# Designing a nanobody against a DUF2294 protein

The starting design is a nanobody with no reliably predicted position on its target, a DUF2294 domain-containing protein from the Terrabacteria group. All structures and binding outcomes here are computed, not measured.

Target sequence: MSKISIATEQLEKILSPKIKSIYKKQLEHQLSNISYRLFERTLVVILEGTVTPPEQLLKQSNCQQLAEQVRRAIDRIIQPQIKTTIEEAMNVKVIDFLSDTTIDTNRTAAIAIFEFHPKTDSDEK

Starting nanobody: QVQLVESGGGLVQAGGSLRLSCAASGRISGLIAMGWFRQAPGKERDIVAAIILEDGSTYYADSVKGRFTISRDNAKNTVYLQMNSLKPEDTAVYYCNALSPGSRASPGGISWGQGTQVTVSS

Predicted structure:
């Protein structure tokens, strides 16, 4: 049974500025919201507003396959940086990082699975 | 802002070949893809081909697969469209485009060239 959790507000303070900075630096793009859920060895991150204006225009122009190719390229650039940011900011090792983006709803979901339960100030010790 | 300069259009007989080029300059940091659209008289602007700058992967409309090839100069921000086995239905204005996150000068995140006419006679 997990003996640890990080309060959602601490995750927001630790991670959100860093993740927003990745999007700003790499794409000049601003996210609308980031939500977190931590349970056991799993961190779920929901990023709202990750689809860029060119992707939206391609979708509107019936260029769905190209919009998806562009999204995959963006995700290959961004997702490793999100993973590294989580590892460094939370002092954890991420053994699995899974993510995907739904262009239609402008949302990215990422799941980070840790090698061990992350330790927090709220631990019983 | 990204500026795009196209060249290489012209008149050619069916079965012939043309090579279009498009040079990108200006604020090219953050470009995701470059490509070509075309617009025939009375029709909407349609995708022809694109190349993803991060990994070099390509996209082609079904109507041009096997006949057109998009490529990129590794040392330059220039893309080329080699058009072989041209047909009269390929007649259109061909527009180079670049996909970026967006800017005040390029609303919607797509920059366009001014276009180059390709005319294929029977």
């Amino acid at each position: 049974m997990s003996k640890i959790s990080i309060a959602t507000e601490q995750l927001e303070k630790i991670l959100s500025p860093k993740i927003k900075s990745i999007y700003k630096k790499q794409l000049e793009h601003q996210l609308s919201n980031i939500s977190y859920r931590l349970f056991e060895r799993t961190l779920v991150v929901i990023l709202e507003g990750t689809v860029t204006p060119p992707e939206q225009l391609l979708k509107q122009s019936n260029c769905q396959q190209l919009a998806e190719q562009v999204r995959r390229a963006i995700d290959r650039i961004i997702q490793p940086q999100i993973k590294t940011t989580i590892e460094e900011a939370m002092n954890v090792k991420v053994i699995d990082f899974l993510s995907d983006t739904t262009i239609d709803t402008n949302r990215t979901a990422a799941i980070a699975i840790f090698e061990f339960h992350p330790k927090t100030d709220s631990d019983e010790k | 802002q990204v500026q795009l300069v196209e060249s290489g259009g012209g008149l050619v007989q069916a079965g012939g070949s043309l090579r279009l080029s498009c040079a990108a300059s200006g604020r090219i940091s953050g470009l995701i893809a470059m490509g070509w659209f075309r617009q025939a008289p009375g029709k909407e602007r349609d995708i022809v081909a694109a190349i993803i700058l991060e990994d070099g992967s390509t996209y082609y409309a079904d109507s041009v697969k096997g006949r057109f090839t998009i490529s990129r100069d590794n040392a330059k921000n220039t893309v080329y469209l080699q058009m072989n086995s041209l047909k009269p239905e390929d007649t259109a204005v061909y527009y180079c485009n670049a996909l970026s996150p967006g800017s005040r000068a390029s609303p919607g995140g797509i920059s366009w060239g001014q276009g180059t006419q390709v005319t294929v006679s029977s």

Each trial alters the incumbent, the best design so far, and is compared with it. Substitutions are always in the nanobody, which is numbered sequentially.

## Trial 1

What follows from two CDR2 substitutions, I to G at position 52 and T to L at position 58?

Result: The variant ranks lower. Neither it nor the incumbent docks convincingly, so contacts cannot explain the difference.

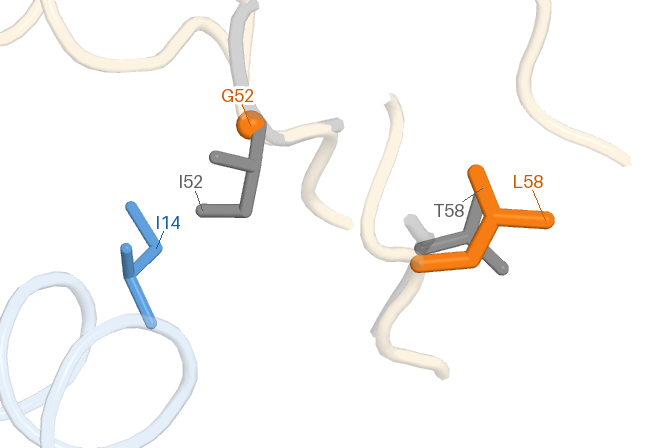
Positions 52 (I to G) and 58 (T to L) near target I14, old binder overlaid on the new pose, with old side chains gray, new ones orange and target residues blue. Here and below, any dashes link polar atoms that lie close in one sampled model; the text follows the consensus of the predictions, so the two can differ.

## Trial 2

How does Y to S at position 59, in CDR2, fare?

Result: It comes out behind in the prediction. An aromatic ring is lost, but with placement still uncertain, no particular contact can be blamed.

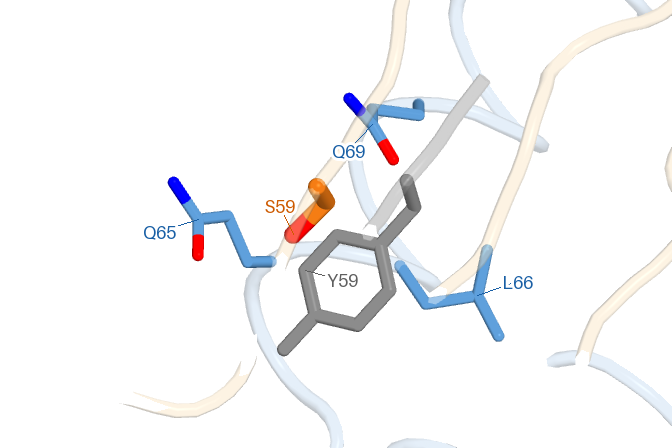
Y to S at position 59, with target Q65, L66 and Q69.

## Trial 3

What happens in CDR3 with G to K at position 102 and G to F at position 109?

Result: Predicted binding is improved, and this becomes the incumbent. A defined pose emerges, with K102 against target L27 and E28, and F109 against target P53 and P54. Lysine suits a greasy residue beside an acid, and aromatic rings often stack on proline, but either substitution could be responsible.

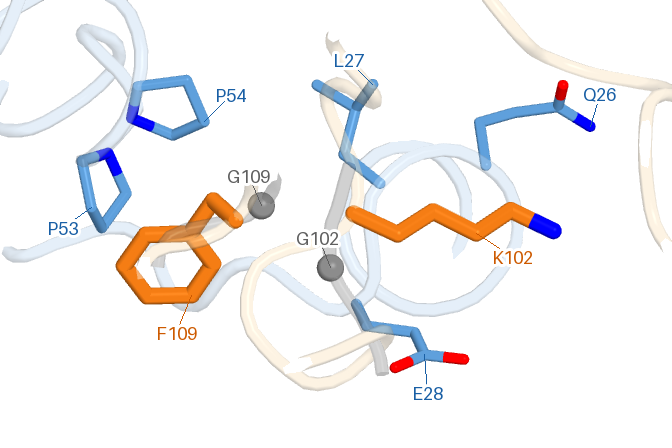
Positions 102 (G to K) and 109 (G to F) with target L27, E28, P53 and P54, old binder overlaid on the new pose.

## Trial 4

How does CDR3 respond to L to W at position 99 and P to M at position 101?

Result: Predicted binding is essentially unchanged, so the incumbent stays. Residue 99 trades target P54 and V70 for L58. Residue 101 keeps target L27 and trades I74 for I77, while binder I32 gains target A73. These hydrophobic exchanges may roughly cancel.

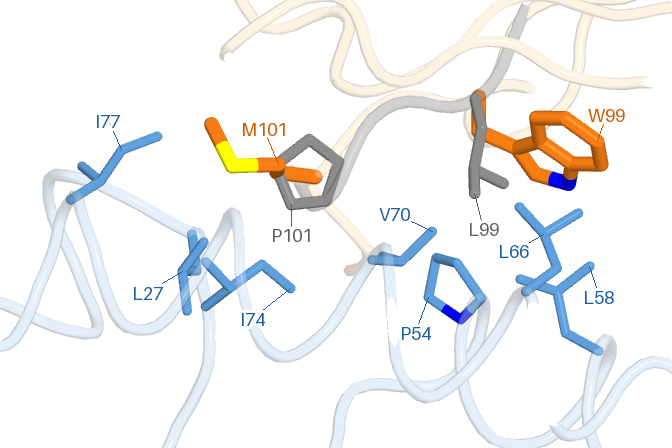
Positions 99 (L to W) and 101 (P to M), with target L27, P54, L58, V70, I74 and I77.

## Trial 5

What comes of E to D at position 54, in CDR2, with L to M at position 99?

Result: The design ranks far higher and becomes the incumbent. D54 keeps the salt bridge to target R76, and binder D55 now takes over the packing against that arginine. Residue 99 retains target P54 and swaps V70 for L58, although binder S103 loses its hydrogen bond to target E28's backbone and its packing on P53. A shorter acid and a flexible hydrophobe may both fit better; their contributions cannot be separated.

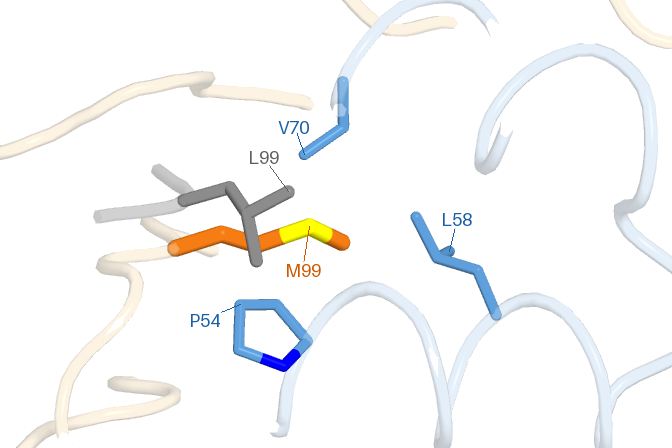
L to M at position 99, with target P54, L58 and V70.

## Trial 6

What is the effect of R to K at position 27, in CDR1, with P to T at position 101?

Result: The pair is predicted to weaken binding. Binder R27 forms a salt bridge with target E28, whereas K27 finds no lasting partner. T101 keeps proline's contacts with target L27 and T52 and adds I74. Losing the bridge or proline's rigidity could account for the drop.

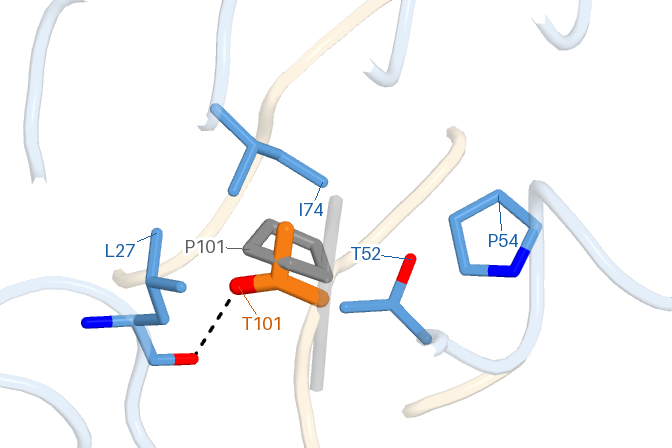
P to T at position 101, with target L27, T52, P54 and I74.

## Trial 7

How do I to S at position 32, in CDR1, and D to E at position 55, in CDR2, fare together?

Result: The variant falls far behind in the prediction and no longer docks reliably. In the incumbent, I32 rests on target V70 and I74, and D55 forms a salt bridge with target R76. Small, polar serine probably covers that hydrophobic patch poorly, though the longer acid may contribute.

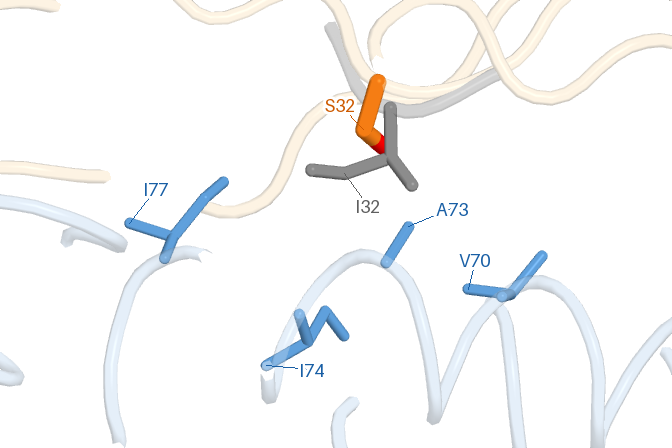
I to S at position 32, overlaid on the earlier pose, with target V70, A73, I74 and I77.

## Trial 8

What about S to T at position 57, in CDR2, with K to V at position 102?

Result: This is expected to be a much weaker binder, and its placement becomes uncertain. S57 only grazes target Q69, while K102 lies against target E28. Valine lacks lysine's reach and charge, a plausible cause, but the effect of T57 is not isolated.

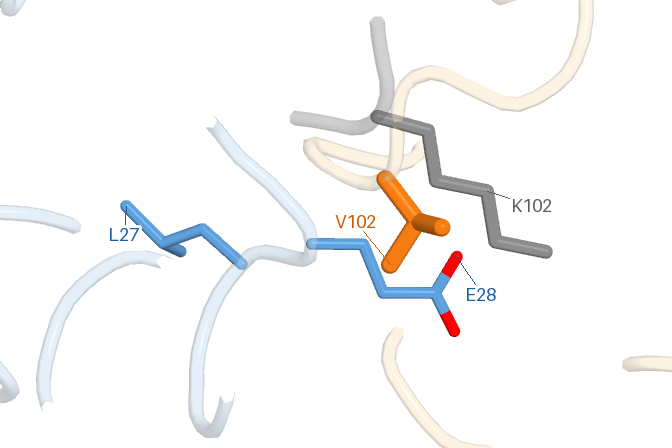
K to V at position 102, with target L27 and E28.

## Trial 9

What does P to L at position 101 do alone?

Result: Predicted binding is reduced. Leucine keeps target L27 and T52 and adds I74, and binder I32 gains target A73. The added contacts do not explain the decline; proline may help by holding the loop's shape.

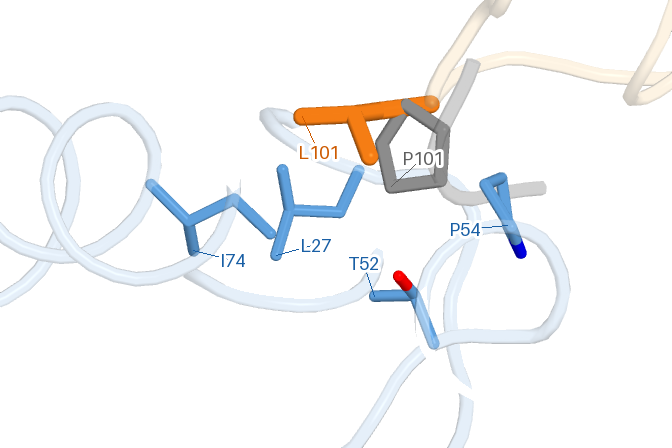
P to L at position 101, with target L27, T52, P54 and I74.

## Trial 10

What follows from I to S at position 52 with R to Q at position 104, in CDR3?

Result: The design ranks far lower and loses its defined pose. In the incumbent, I52 sits against target Q69 and V70, while R104 touches target P53 and hydrogen-bonds to Q56. Giving up hydrophobic bulk or arginine's reach could each be costly.

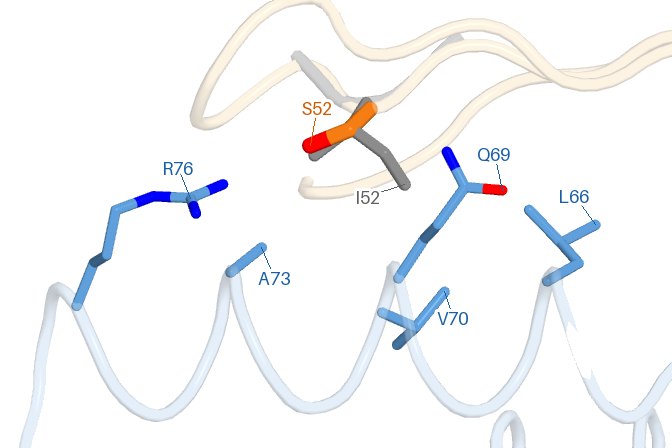
I to S at position 52, overlaid on the earlier pose, with target L66, Q69, V70, A73 and R76.

## Trial 11

How does I to L at position 32 combine with S to T at position 103, in CDR3?

Result: The combination comes out behind in the prediction. L32 covers target V70 and I74 as isoleucine does. Where S103 only brushes target E28 and P53, T103 hydrogen-bonds to H29 and the backbones of E28 and Q30. These contacts leave the decline unexplained.

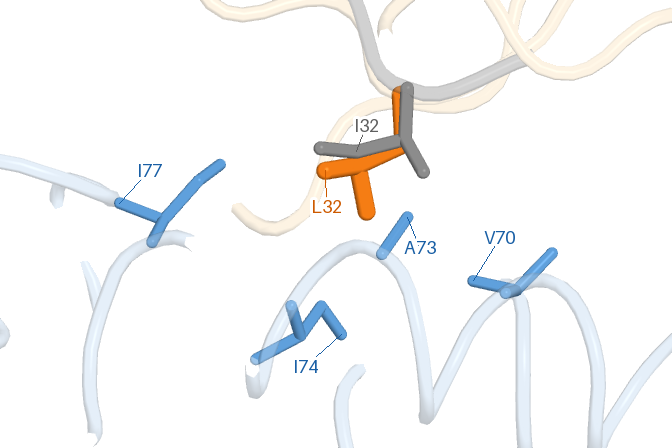
I to L at position 32, with target V70, A73, I74 and I77.

## Trial 12

What is the effect of Y to E at position 59?

Result: It is predicted to weaken binding greatly, leaving no dependable pose. Y59 lies across target Q65 and L66. A charged carboxylate is probably a poor replacement for a broad ring against leucine.

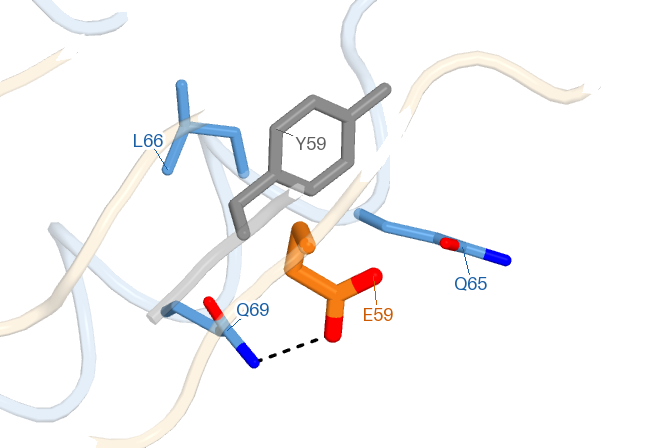
Y to E at position 59, with target Q65, L66 and Q69.

## Trial 13

What happens with A to G at position 50, in CDR2, and I to K at position 110, in CDR3?

Result: The variant ranks lower. A50 meets target L66 and I110 meets target L57, but neither replacement keeps a stable contact. Binder D55, P101 and F109 also lose packing against target R76, T52 and P53, respectively. Both leucines seem to prefer nonpolar partners, though neither substitution is tested alone.

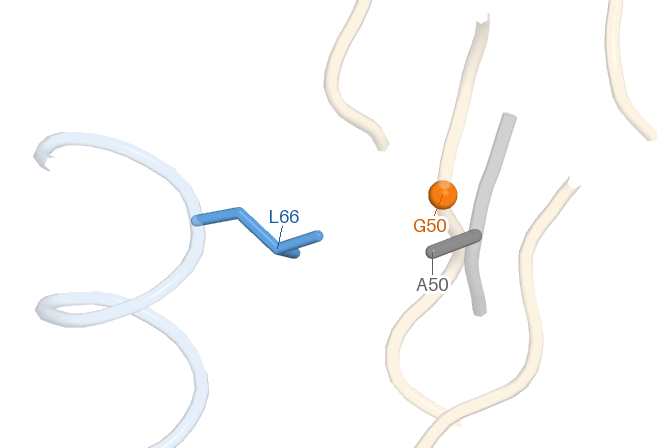
A to G at position 50, with target L66.

## Trial 14

How do Y to L at position 59 and M to V at position 99 fare?

Result: Predicted binding is greatly reduced. L59 still meets target Q65 and L66, but residue 99 leaves target P54 and L58 for V70. Binder F37 and F109 gain target C63 and L57, while binder I47 loses C63, I52 loses V70, and T58 loses its backbone hydrogen bond to Q69. The smaller side chains may shift how the whole nanobody sits.

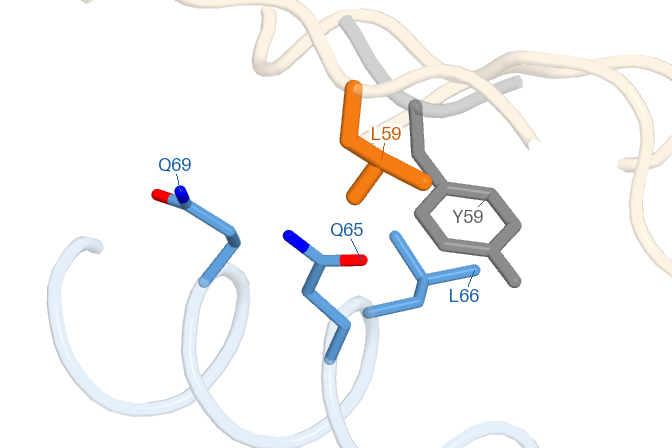
Y to L at position 59, with target Q65, L66 and Q69.

## Trial 15

What comes of S to H at position 57 with S to N at position 103?

Result: The design comes out far behind in the prediction. Residue 57 still only skims target Q69, and residue 103 brushes target E28 but no longer P53. Binder T58 loses its backbone hydrogen bond to Q69, suggesting that added bulk disturbs CDR2, though this may not explain so large a drop.

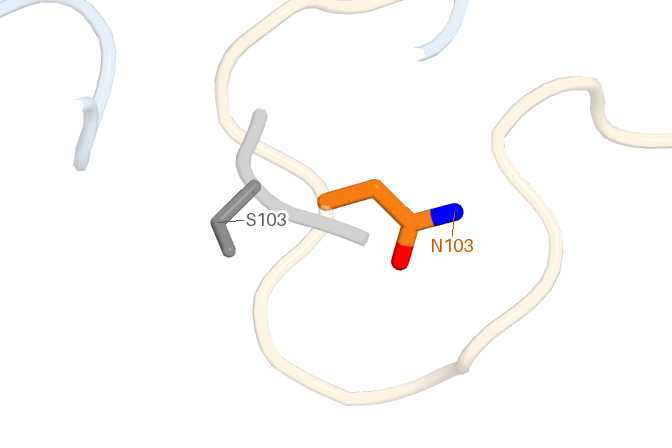
S to N at position 103, old binder overlaid on the new pose, with no target residue close enough to draw.

## Trial 16

What about D to E at position 54 with S to H at position 57?

Result: This is expected to be a far weaker binder, with no settled placement. The incumbent's D54 pairs with target R76, but E54 does so too in an earlier design, so the longer acid need not be the cause. H57, barely in contact when it is serine, is shared with trial 15 and is a suspect, though never tested alone.

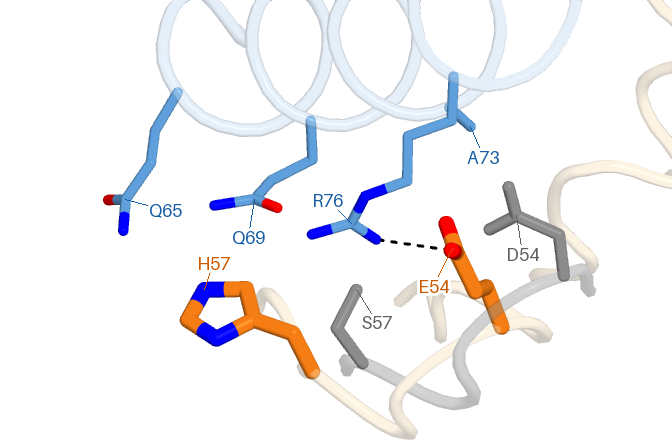
Positions 54 (D to E) and 57 (S to H), with target Q65, Q69, A73 and R76.

## Trial 17

What does F to G at position 109 do?

Result: Predicted binding is improved, and the variant becomes the incumbent. F109 rests on target P53, whereas glycine only grazes P53, P54 and L57. Binder S103 gains a hydrogen bond to target E28, perhaps because the loop can settle more freely. The ring is dispensable here, hinting that K102 matters more in trial 3.

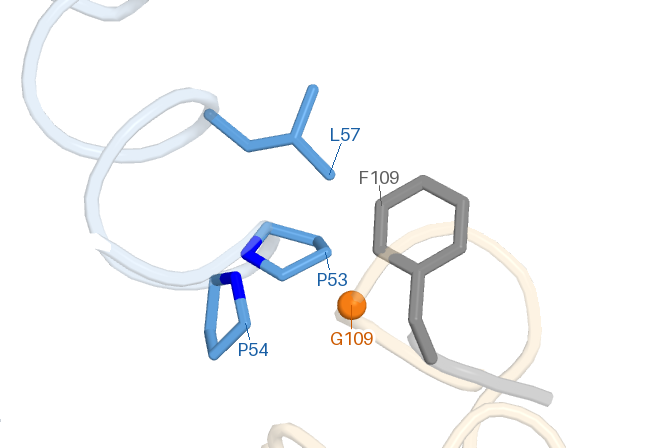
F to G at position 109, with target P53, P54 and L57.

## What the target wants

The best design, from trial 17, ranks far above the start and has a confidently predicted interface. It carries E to D at position 54, L to M at position 99 and G to K at position 102.

Final nanobody: QVQLVESGGGLVQAGGSLRLSCAASGRISGLIAMGWFRQAPGKERDIVAAIILDDGSTYYADSVKGRFTISRDNAKNTVYLQMNSLKPEDTAVYYCNAMSPKSRASPGGISWGQGTQVTVSS

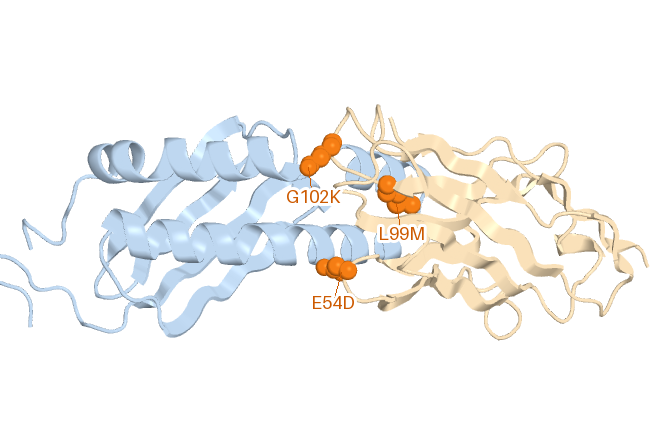
The final complex, target pale blue and binder pale orange, with side chains that differ from the start as orange spheres.

The predictions favor nonpolar cover for the target's helices: binder I32 on V70 and I74, I52 on Q69 and V70, framework I47 on C63 and L66, A50 on L66, M99 on L58 and I110 on L57. They also favor aromatic Y59 across target Q65 and L66, and proline at 101 against target L27 and T52.

Polar contacts complete the modelled interface. The short acids D54 and D55 pair with target R76, and binder T58 makes a backbone hydrogen bond to target Q69. Around target E28, long, basic K102 and R104 provide packing, and small S103 provides hydrogen bonds.

The predictions disfavor glutamate at 59, leucine at 101 and phenylalanine in place of glycine at 109. Paired substitutions argue more tentatively against shrinking or charging the hydrophobic side chains, shortening K102, or enlarging S57 and S103. Extra contacts alone do not ensure better predicted binding.